Nanobody mutations against a Microcystis DUF4351 protein

The target is a DUF4351 domain-containing protein from Microcystis.

Target sequence: MMTLSPELQSSLESKIKQFEEERTMPLISNMELRGRKIGEEIGELRGIERGKEIGVLEKSRDAIKTVLTVRFGQISSEIEEIIGKMTNPTILEELLKLAATANSLAEFRQSLARIQ

Starting nanobody (VHH), numbered sequentially along the chain: QVQLQESGGGLVQAGGSLRLSCAASGSSISNYDTTWYRQAPGKQREWVATMYINGNIMYASSVEGRFTLSRDNAKNTVYLQMNSLKPEDTAVYYCNLLLDDDSYWGQGTQVTVSS

A model of the two together, with the target as the first chain:
């Protein structure tokens, strides 16, 4: 076993001391680590619920566009974008009913403009 | 017979501003919904903004907060104030008047935004 030089032994002792000082300074506790894991789990659950809400809105918007296209043909980018901005499922349900019952695309468009 | 003339287009640097005008003759512009569309080369016509007869104004998401519609009834003209322009705003801009099935279009005005 080789004998360490004084310089190498001093350097090793300094590194050991530095490591011990880093260990005695708590950067993260077990409670903080558990709190971070709980926060990540809550964020994942909120993300899943957010995805379901987005999916319902997209289906409603697609249904409205489909009914309008079947009944009246191609719809304008104005109508498509305004429907795409809608975030209230109750309003989208009313718009779907209107898409199915309106006498013309102009009637639907005028009702859409009033929702602001 | 209703006729429309767009004007105010041109070349502008990114971050700049332009004001487009849509001047109507043959009928009052206040009788119609007024819409701006734009079309870039090789793309479909894209909705920009509408001023409805009832006074409501709606904007496309891509321009909201940067573009503003206004109307001057004495000049029978609708304006599109375009601020904070981006190269993506480069297009021919068309004004449309719509009442029920009556639709009128101008010839368009070119807007070019350089980087």
């Amino acid at each position: 076993m080789m004998t360490l030089s004084p310089e190498l032994q001093s350097s090793l002792e300094s590194k050991i001391k530095q490591f011990e000082e880093e260990r005695t300074m708590p950067l993260i506790s077990n409670m903080e680590l558990r709190g971070r894991k709980i926060g990540e789990e809550i964020g994942e659950l909120r993300g899943i619920e957010r995805g379901k809400e987005i999916g319902v809105l997209e289906k409603s918007r697609d249904a409205i566009k489909t009914v309008l296209t079947v009944r009246f043909g191609q719809i304008s980018s104005e109508i498509e974008e305004i429907i795409g901005k809608m975030t209230n499922p109750t309003i989208l349900e009313e718009l779907l009913k209107l898409a199915a019952t309106a006498n013309s695309l102009a009637e639907f468009r005028q009702s859409l403009a009033r929702i602001q | 017979q209703v006729q429309l003339q767009e004007s105010g287009g041109g070349l502008v640097q990114a971050g700049g501003s332009l004001r487009l005008s849509c001047a109507a003759s043959g009928s009052s512009i206040s009788n119609y919904d007024t819409t701006w569309y734009r079309q870039a080369p090789g793309k479909q016509r894209e909705w920009v903004a509408t001023m409805y007869i009832n006074g409501n104004i709606m904007y496309a998401s891509s321009v909201e907060g940067r573009f503003t519609l206004s109307r001057d009834n004495a000049k029978n003209t609708v304006y599109l104030q375009m601020n904070s322009l981006k190269p993506e705003d480069t297009a021919v801009y068309y004004c449309n008047l719509l009442l029920d099935d009556d639709s009128y279009w101008g010839q368009g005005t070119q807007v070019t935004v350089s980087s």

All structures and effects on binding described here are computed predictions, not measurements.

The first step, T35V in CDR1, comes out ahead of the starting design in the prediction. Thr35 only grazes the target's Arg109, whereas Val35 rests against the target's Glu78. Valine has a methyl where threonine has a hydroxyl, and the nonpolar packing seems to outweigh the loss of a hydrogen bond between the binder's Tyr52 and Glu78. This design becomes the baseline.

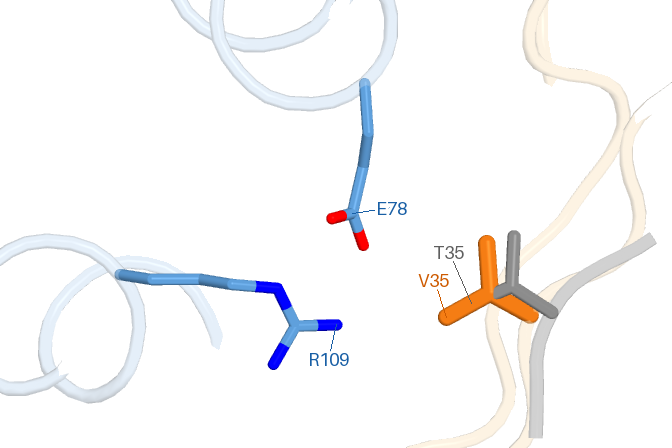
T35V beside target Glu78 and Arg109, with the old side chain in gray, the new one in orange and target residues in blue. The close-ups each come from a single predicted structure, whose polar contacts are dashed; the text follows the consensus of the predictions, so the two can differ.

M58F, in CDR2, ranks about level with the baseline. Met58 lies against target Ile82 and Gln116, while Phe58 keeps Ile82 and trades Gln116 for Met86, so either hydrophobic side chain appears to serve. Nearby, the binder's Tyr52 gains contacts with target Arg109, and its Asn54 with the backbone of target Ala113, to no net benefit. Met58 stays.

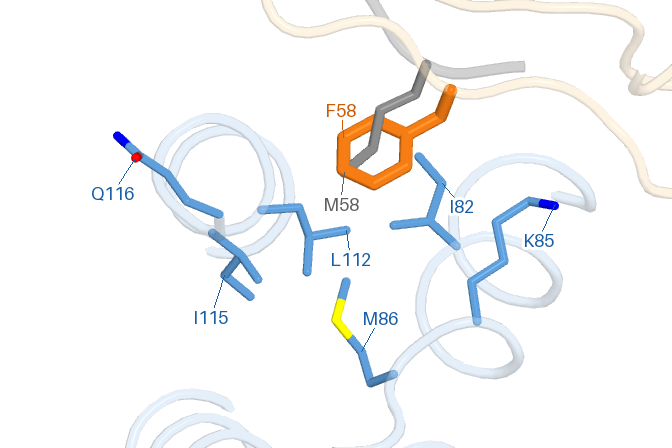
M58F with target Ile82, Met86 and Gln116.

The paired mutation I53V/Y59F gives a predicted gain. Neither isoleucine nor valine at binder position 53 holds a steady contact, and position 59 bonds to target Lys85 through its backbone with either ring. What is new is a hydrogen bond from the binder's Asn54 to the backbone of target Ala113. CDR2 may settle differently, but the effect cannot be assigned to either mutation alone. Both join the baseline.

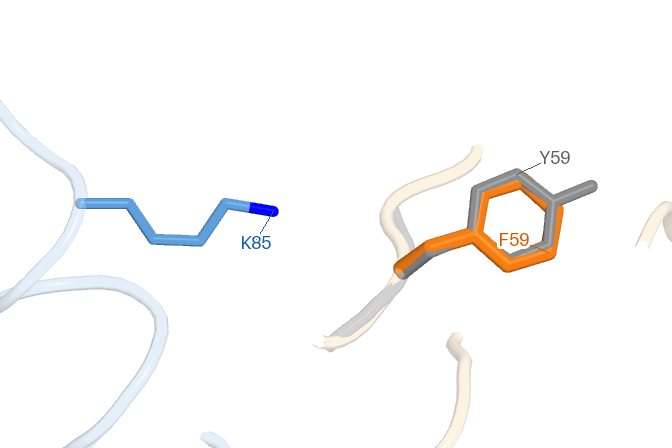
Y59F with target Lys85.

With N54H, the design ranks lower. The hydrogen bond from Asn54 to the target's Ala113 backbone disappears, and His54 finds no lasting contact in its place. The ring probably cannot put a donor where the smaller amide does, and Asn54 is retained.

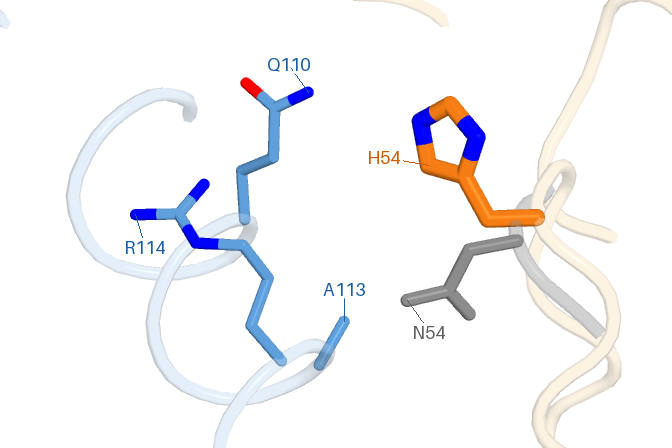
N54H near target Gln110, Ala113 and Arg114.

Y52W, also in CDR2, ranks higher than the baseline. Tyr52 leans only on target Ala113, while Trp52 spreads across Arg109, Leu112 and Ala113. The broader indole ring likely buries more of this helix face, where the carbon stretch of an arginine can offer nonpolar surface alongside leucine and alanine. Trp52 is carried forward.

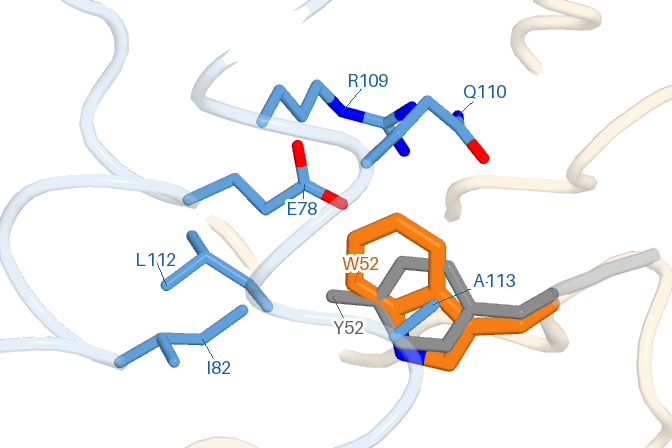
Y52W with target Arg109, Leu112 and Ala113.

T50R brings a large predicted loss. Thr50 hydrogen-bonds to target Glu78, and Arg50 forms a salt bridge with that residue, but it also puts a positive charge close to target Arg109. The binder's Asp33 loses its salt bridge and packing with Arg109, and Val35 comes away from Glu78. Added contacts from the binder's Trp52 and Ser61 do not compensate. Bulk and repulsion together plausibly upset this charged patch, and the mutation is dropped.

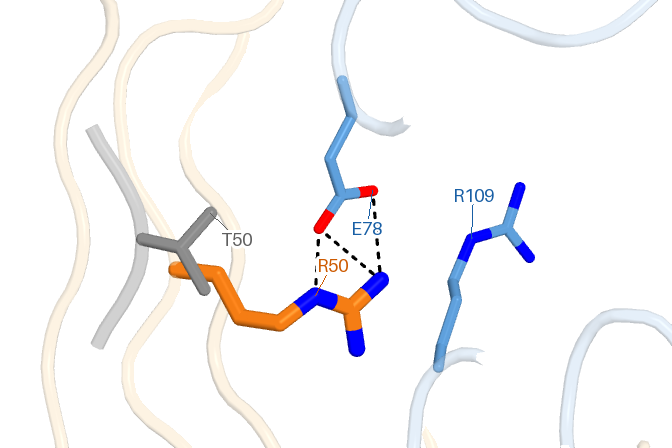
T50R with target Glu78 and Arg109.

Back in CDR1, V35N falls far behind in the prediction. Asn35 gains a hydrogen bond to target Arg109 but gives up valine's packing against Glu78. Taken with the earlier threonine, this suggests that the site prefers a compact nonpolar group to a polar one, even with charged neighbors. Val35 remains.

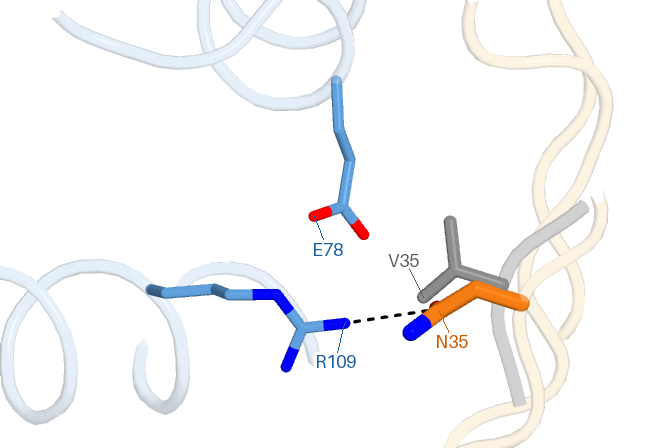
V35N beside target Glu78 and Arg109.

The CDR3 mutation L98P leaves the ranking essentially unchanged. Pro98 sits against target Arg109 just as Leu98 does, so this nonpolar contact seems to tolerate a different shape. The baseline keeps leucine.

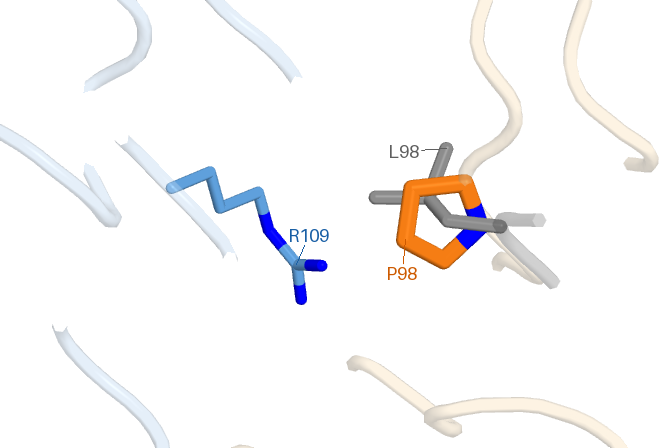
L98P with target Arg109.

N56D, in CDR2, ranks far lower. Asn56 hydrogen-bonds to the backbone of target Ala113, whereas Asp56 hardly reaches that residue. The binder's Asn54 loses its bond to Ala113 too, although Met58 picks up a contact with target Gln116. Aspartate has nearly the shape of asparagine but lacks the amide NH2, so the likely cause is that it cannot donate to a backbone carbonyl. Asn56 is kept.

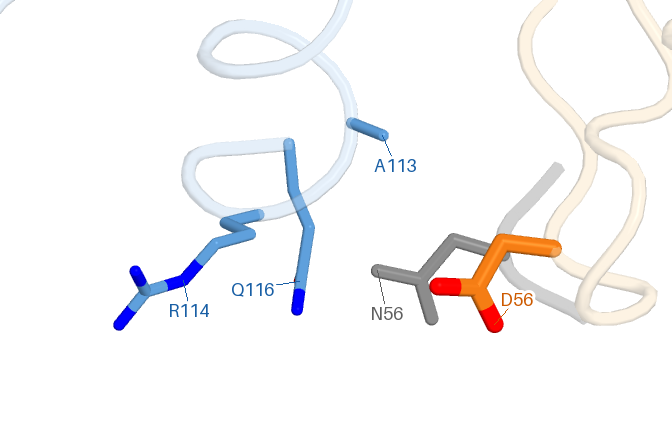
N56D near target Ala113, Arg114 and Gln116.

D101K yields neither a predicted gain nor a loss. Asp101, in CDR3, only brushes target Ala106, and Lys101 has no stable contact. The position is probably too peripheral for even a charge reversal to matter, and the baseline is unchanged.

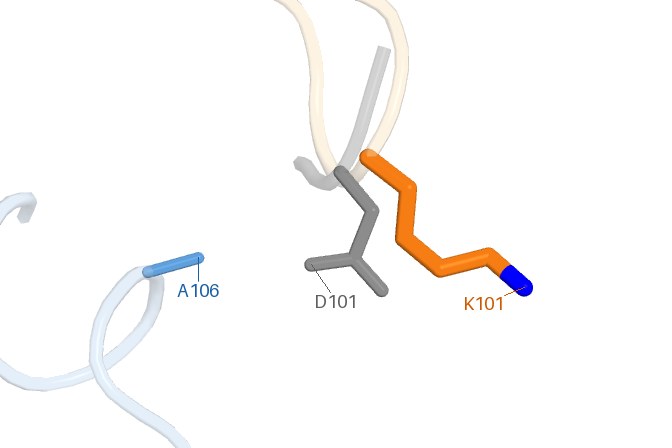
D101K with target Ala106.

The next step, T50G, comes out far behind in the prediction. Glycine removes the side chain that bonds to target Glu78, and the nanobody can no longer be placed reliably on the target, so there are no new contacts to interpret. The missing hydroxyl and a more flexible backbone may both contribute. Thr50 stays.

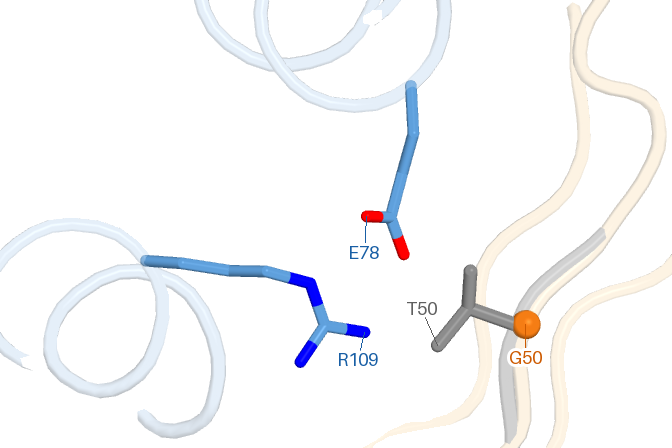
T50G laid onto the baseline pose, with target Glu78 and Arg109.

W52E/F59Y produces a large predicted loss. In the baseline, Trp52 covers target Arg109, Leu112 and Ala113, and the Phe59 backbone bonds to target Lys85; the variant has no trustworthy binding geometry. Replacing a broad ring with a carboxylate is a plausible cause, since tyrosine at 59 is tolerated in earlier designs, but this step does not separate the two mutations. Neither is adopted.

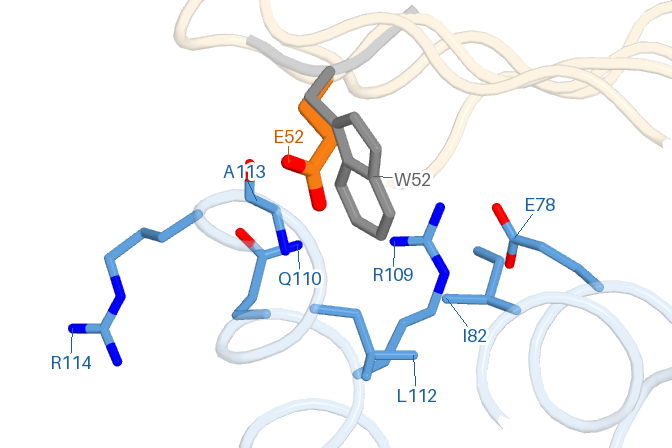
W52E overlaid on the baseline pose, with target Arg109, Leu112 and Ala113.

With D33Q in CDR1, the design ranks much lower. Asp33 lies against target Arg109, forms a salt bridge with it and hydrogen-bonds to Gln110. Gln33 manages only a hydrogen bond to Arg109, and the nanobody shifts on the target. The negative charge appears to anchor the pose in a way that a longer, neutral amide cannot. Asp33 is retained.

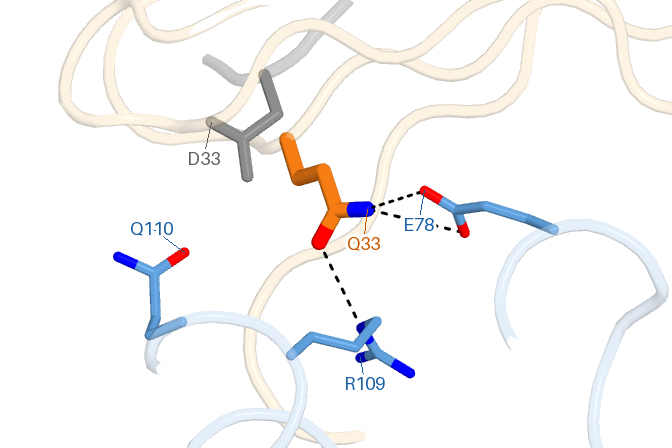
D33Q with target Glu78, Arg109 and Gln110.

T50D also ends up far behind in the prediction. Where Thr50 bonds to target Glu78, aspartate would set one carboxylate against another, though this is an inference because the variant's placement is uncertain. With arginine and glycine faring poorly as well, the site seems to need a small, neutral hydrogen-bonding group. The baseline keeps threonine.

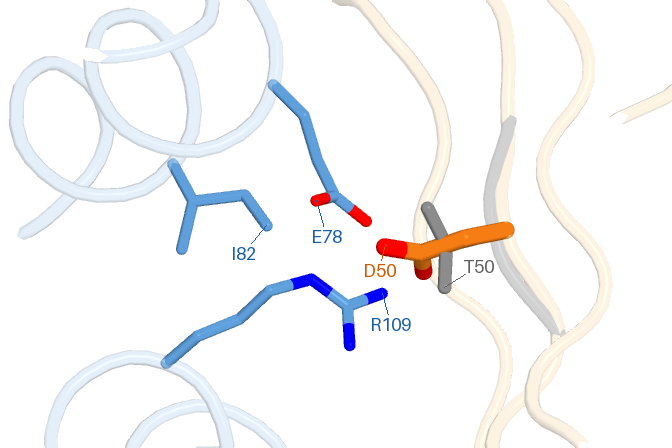
T50D laid onto the baseline pose, with target Glu78, Ile82 and Arg109.

For M58R, the predicted loss is large. Met58 now nestles against target Ile82 and Ile115, and with arginine no dependable pose emerges. Since phenylalanine is tolerated here on an earlier baseline, the trouble is more likely a charge on a hydrophobic patch than a change of shape. Met58 remains.

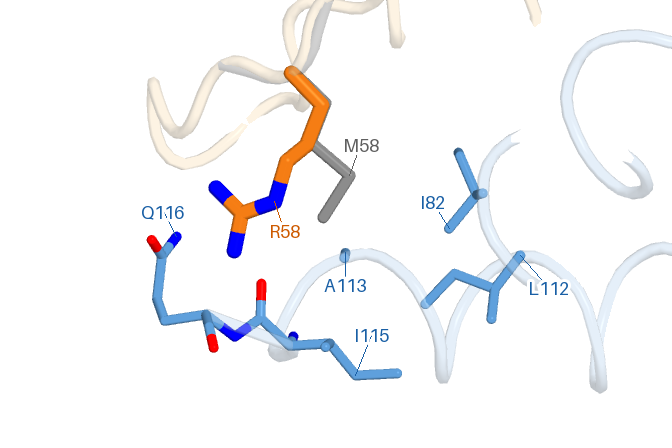
M58R overlaid on the baseline pose, with target Ile82, Leu112 and Ile115.

T50L/N54Y ranks far below the baseline. It replaces both the threonine that bonds to target Glu78 and the asparagine that bonds to the target's Ala113 backbone, and the complex cannot be modelled with confidence. Each position is sensitive to other substitutions, so either mutation or both could be responsible. Neither is kept.

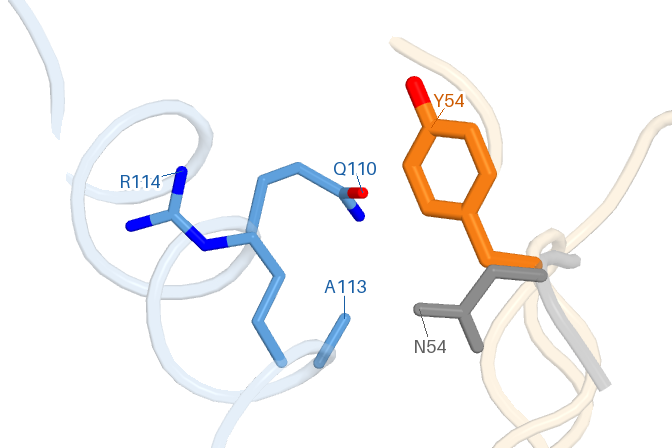
N54Y laid onto the baseline pose, with target Gln110, Ala113 and Arg114.

The best design overall carries T35V/Y52W/I53V/Y59F. It ranks far higher than the starting nanobody, and its interface is predicted with confidence.

Final sequence: QVQLQESGGGLVQAGGSLRLSCAASGSSISNYDTVWYRQAPGKQREWVATMWVNGNIMFASSVEGRFTLSRDNAKNTVYLQMNSLKPEDTAVYYCNLLLDDDSYWGQGTQVTVSS

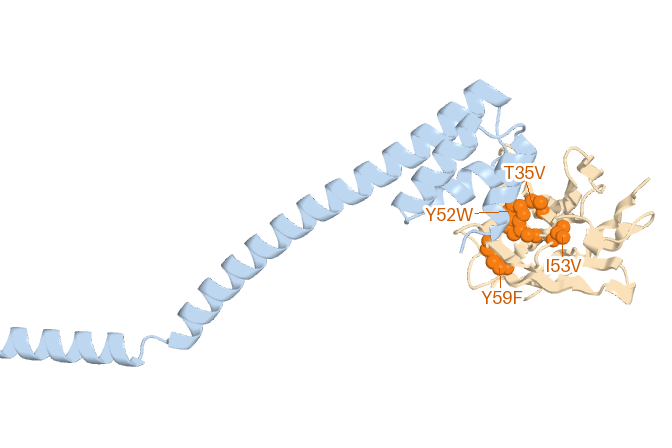
The whole final complex, with the target in pale blue, the binder in pale orange and side chains that differ from the start as orange spheres.

Against this target, the predictions favor an interface built largely on CDR1 and CDR2. Around the target's Glu78 and Arg109, they favor a negative charge at binder position 33, a compact nonpolar residue such as valine at 35 and a small, neutral hydroxyl side chain, threonine, at 50. Along the target helix from Arg109 to Ala113, they favor a broad aromatic ring at binder position 52, with asparagines at 54 and 56 to hydrogen-bond to the backbone. The target's Ile82 and Ile115 suit a hydrophobic residue at binder position 58. Val53 and Phe59 are supported only as a pair.

The framework contributes too: Trp47 lies across target Ser77, Glu78, Glu81 and Ile82, and Glu64 forms a salt bridge with target Lys85, although neither is tested by mutation. Binder positions 98 and 101 in CDR3 tolerate the changes tried. The predictions argue against removing the charge at binder position 33, putting a polar group at 35, replacing the amides at 54 and 56, introducing a charge at 58, or making position 50 charged or stripping its side chain. A new salt bridge or hydrogen bond brings no predicted gain here when it displaces contacts that already fit.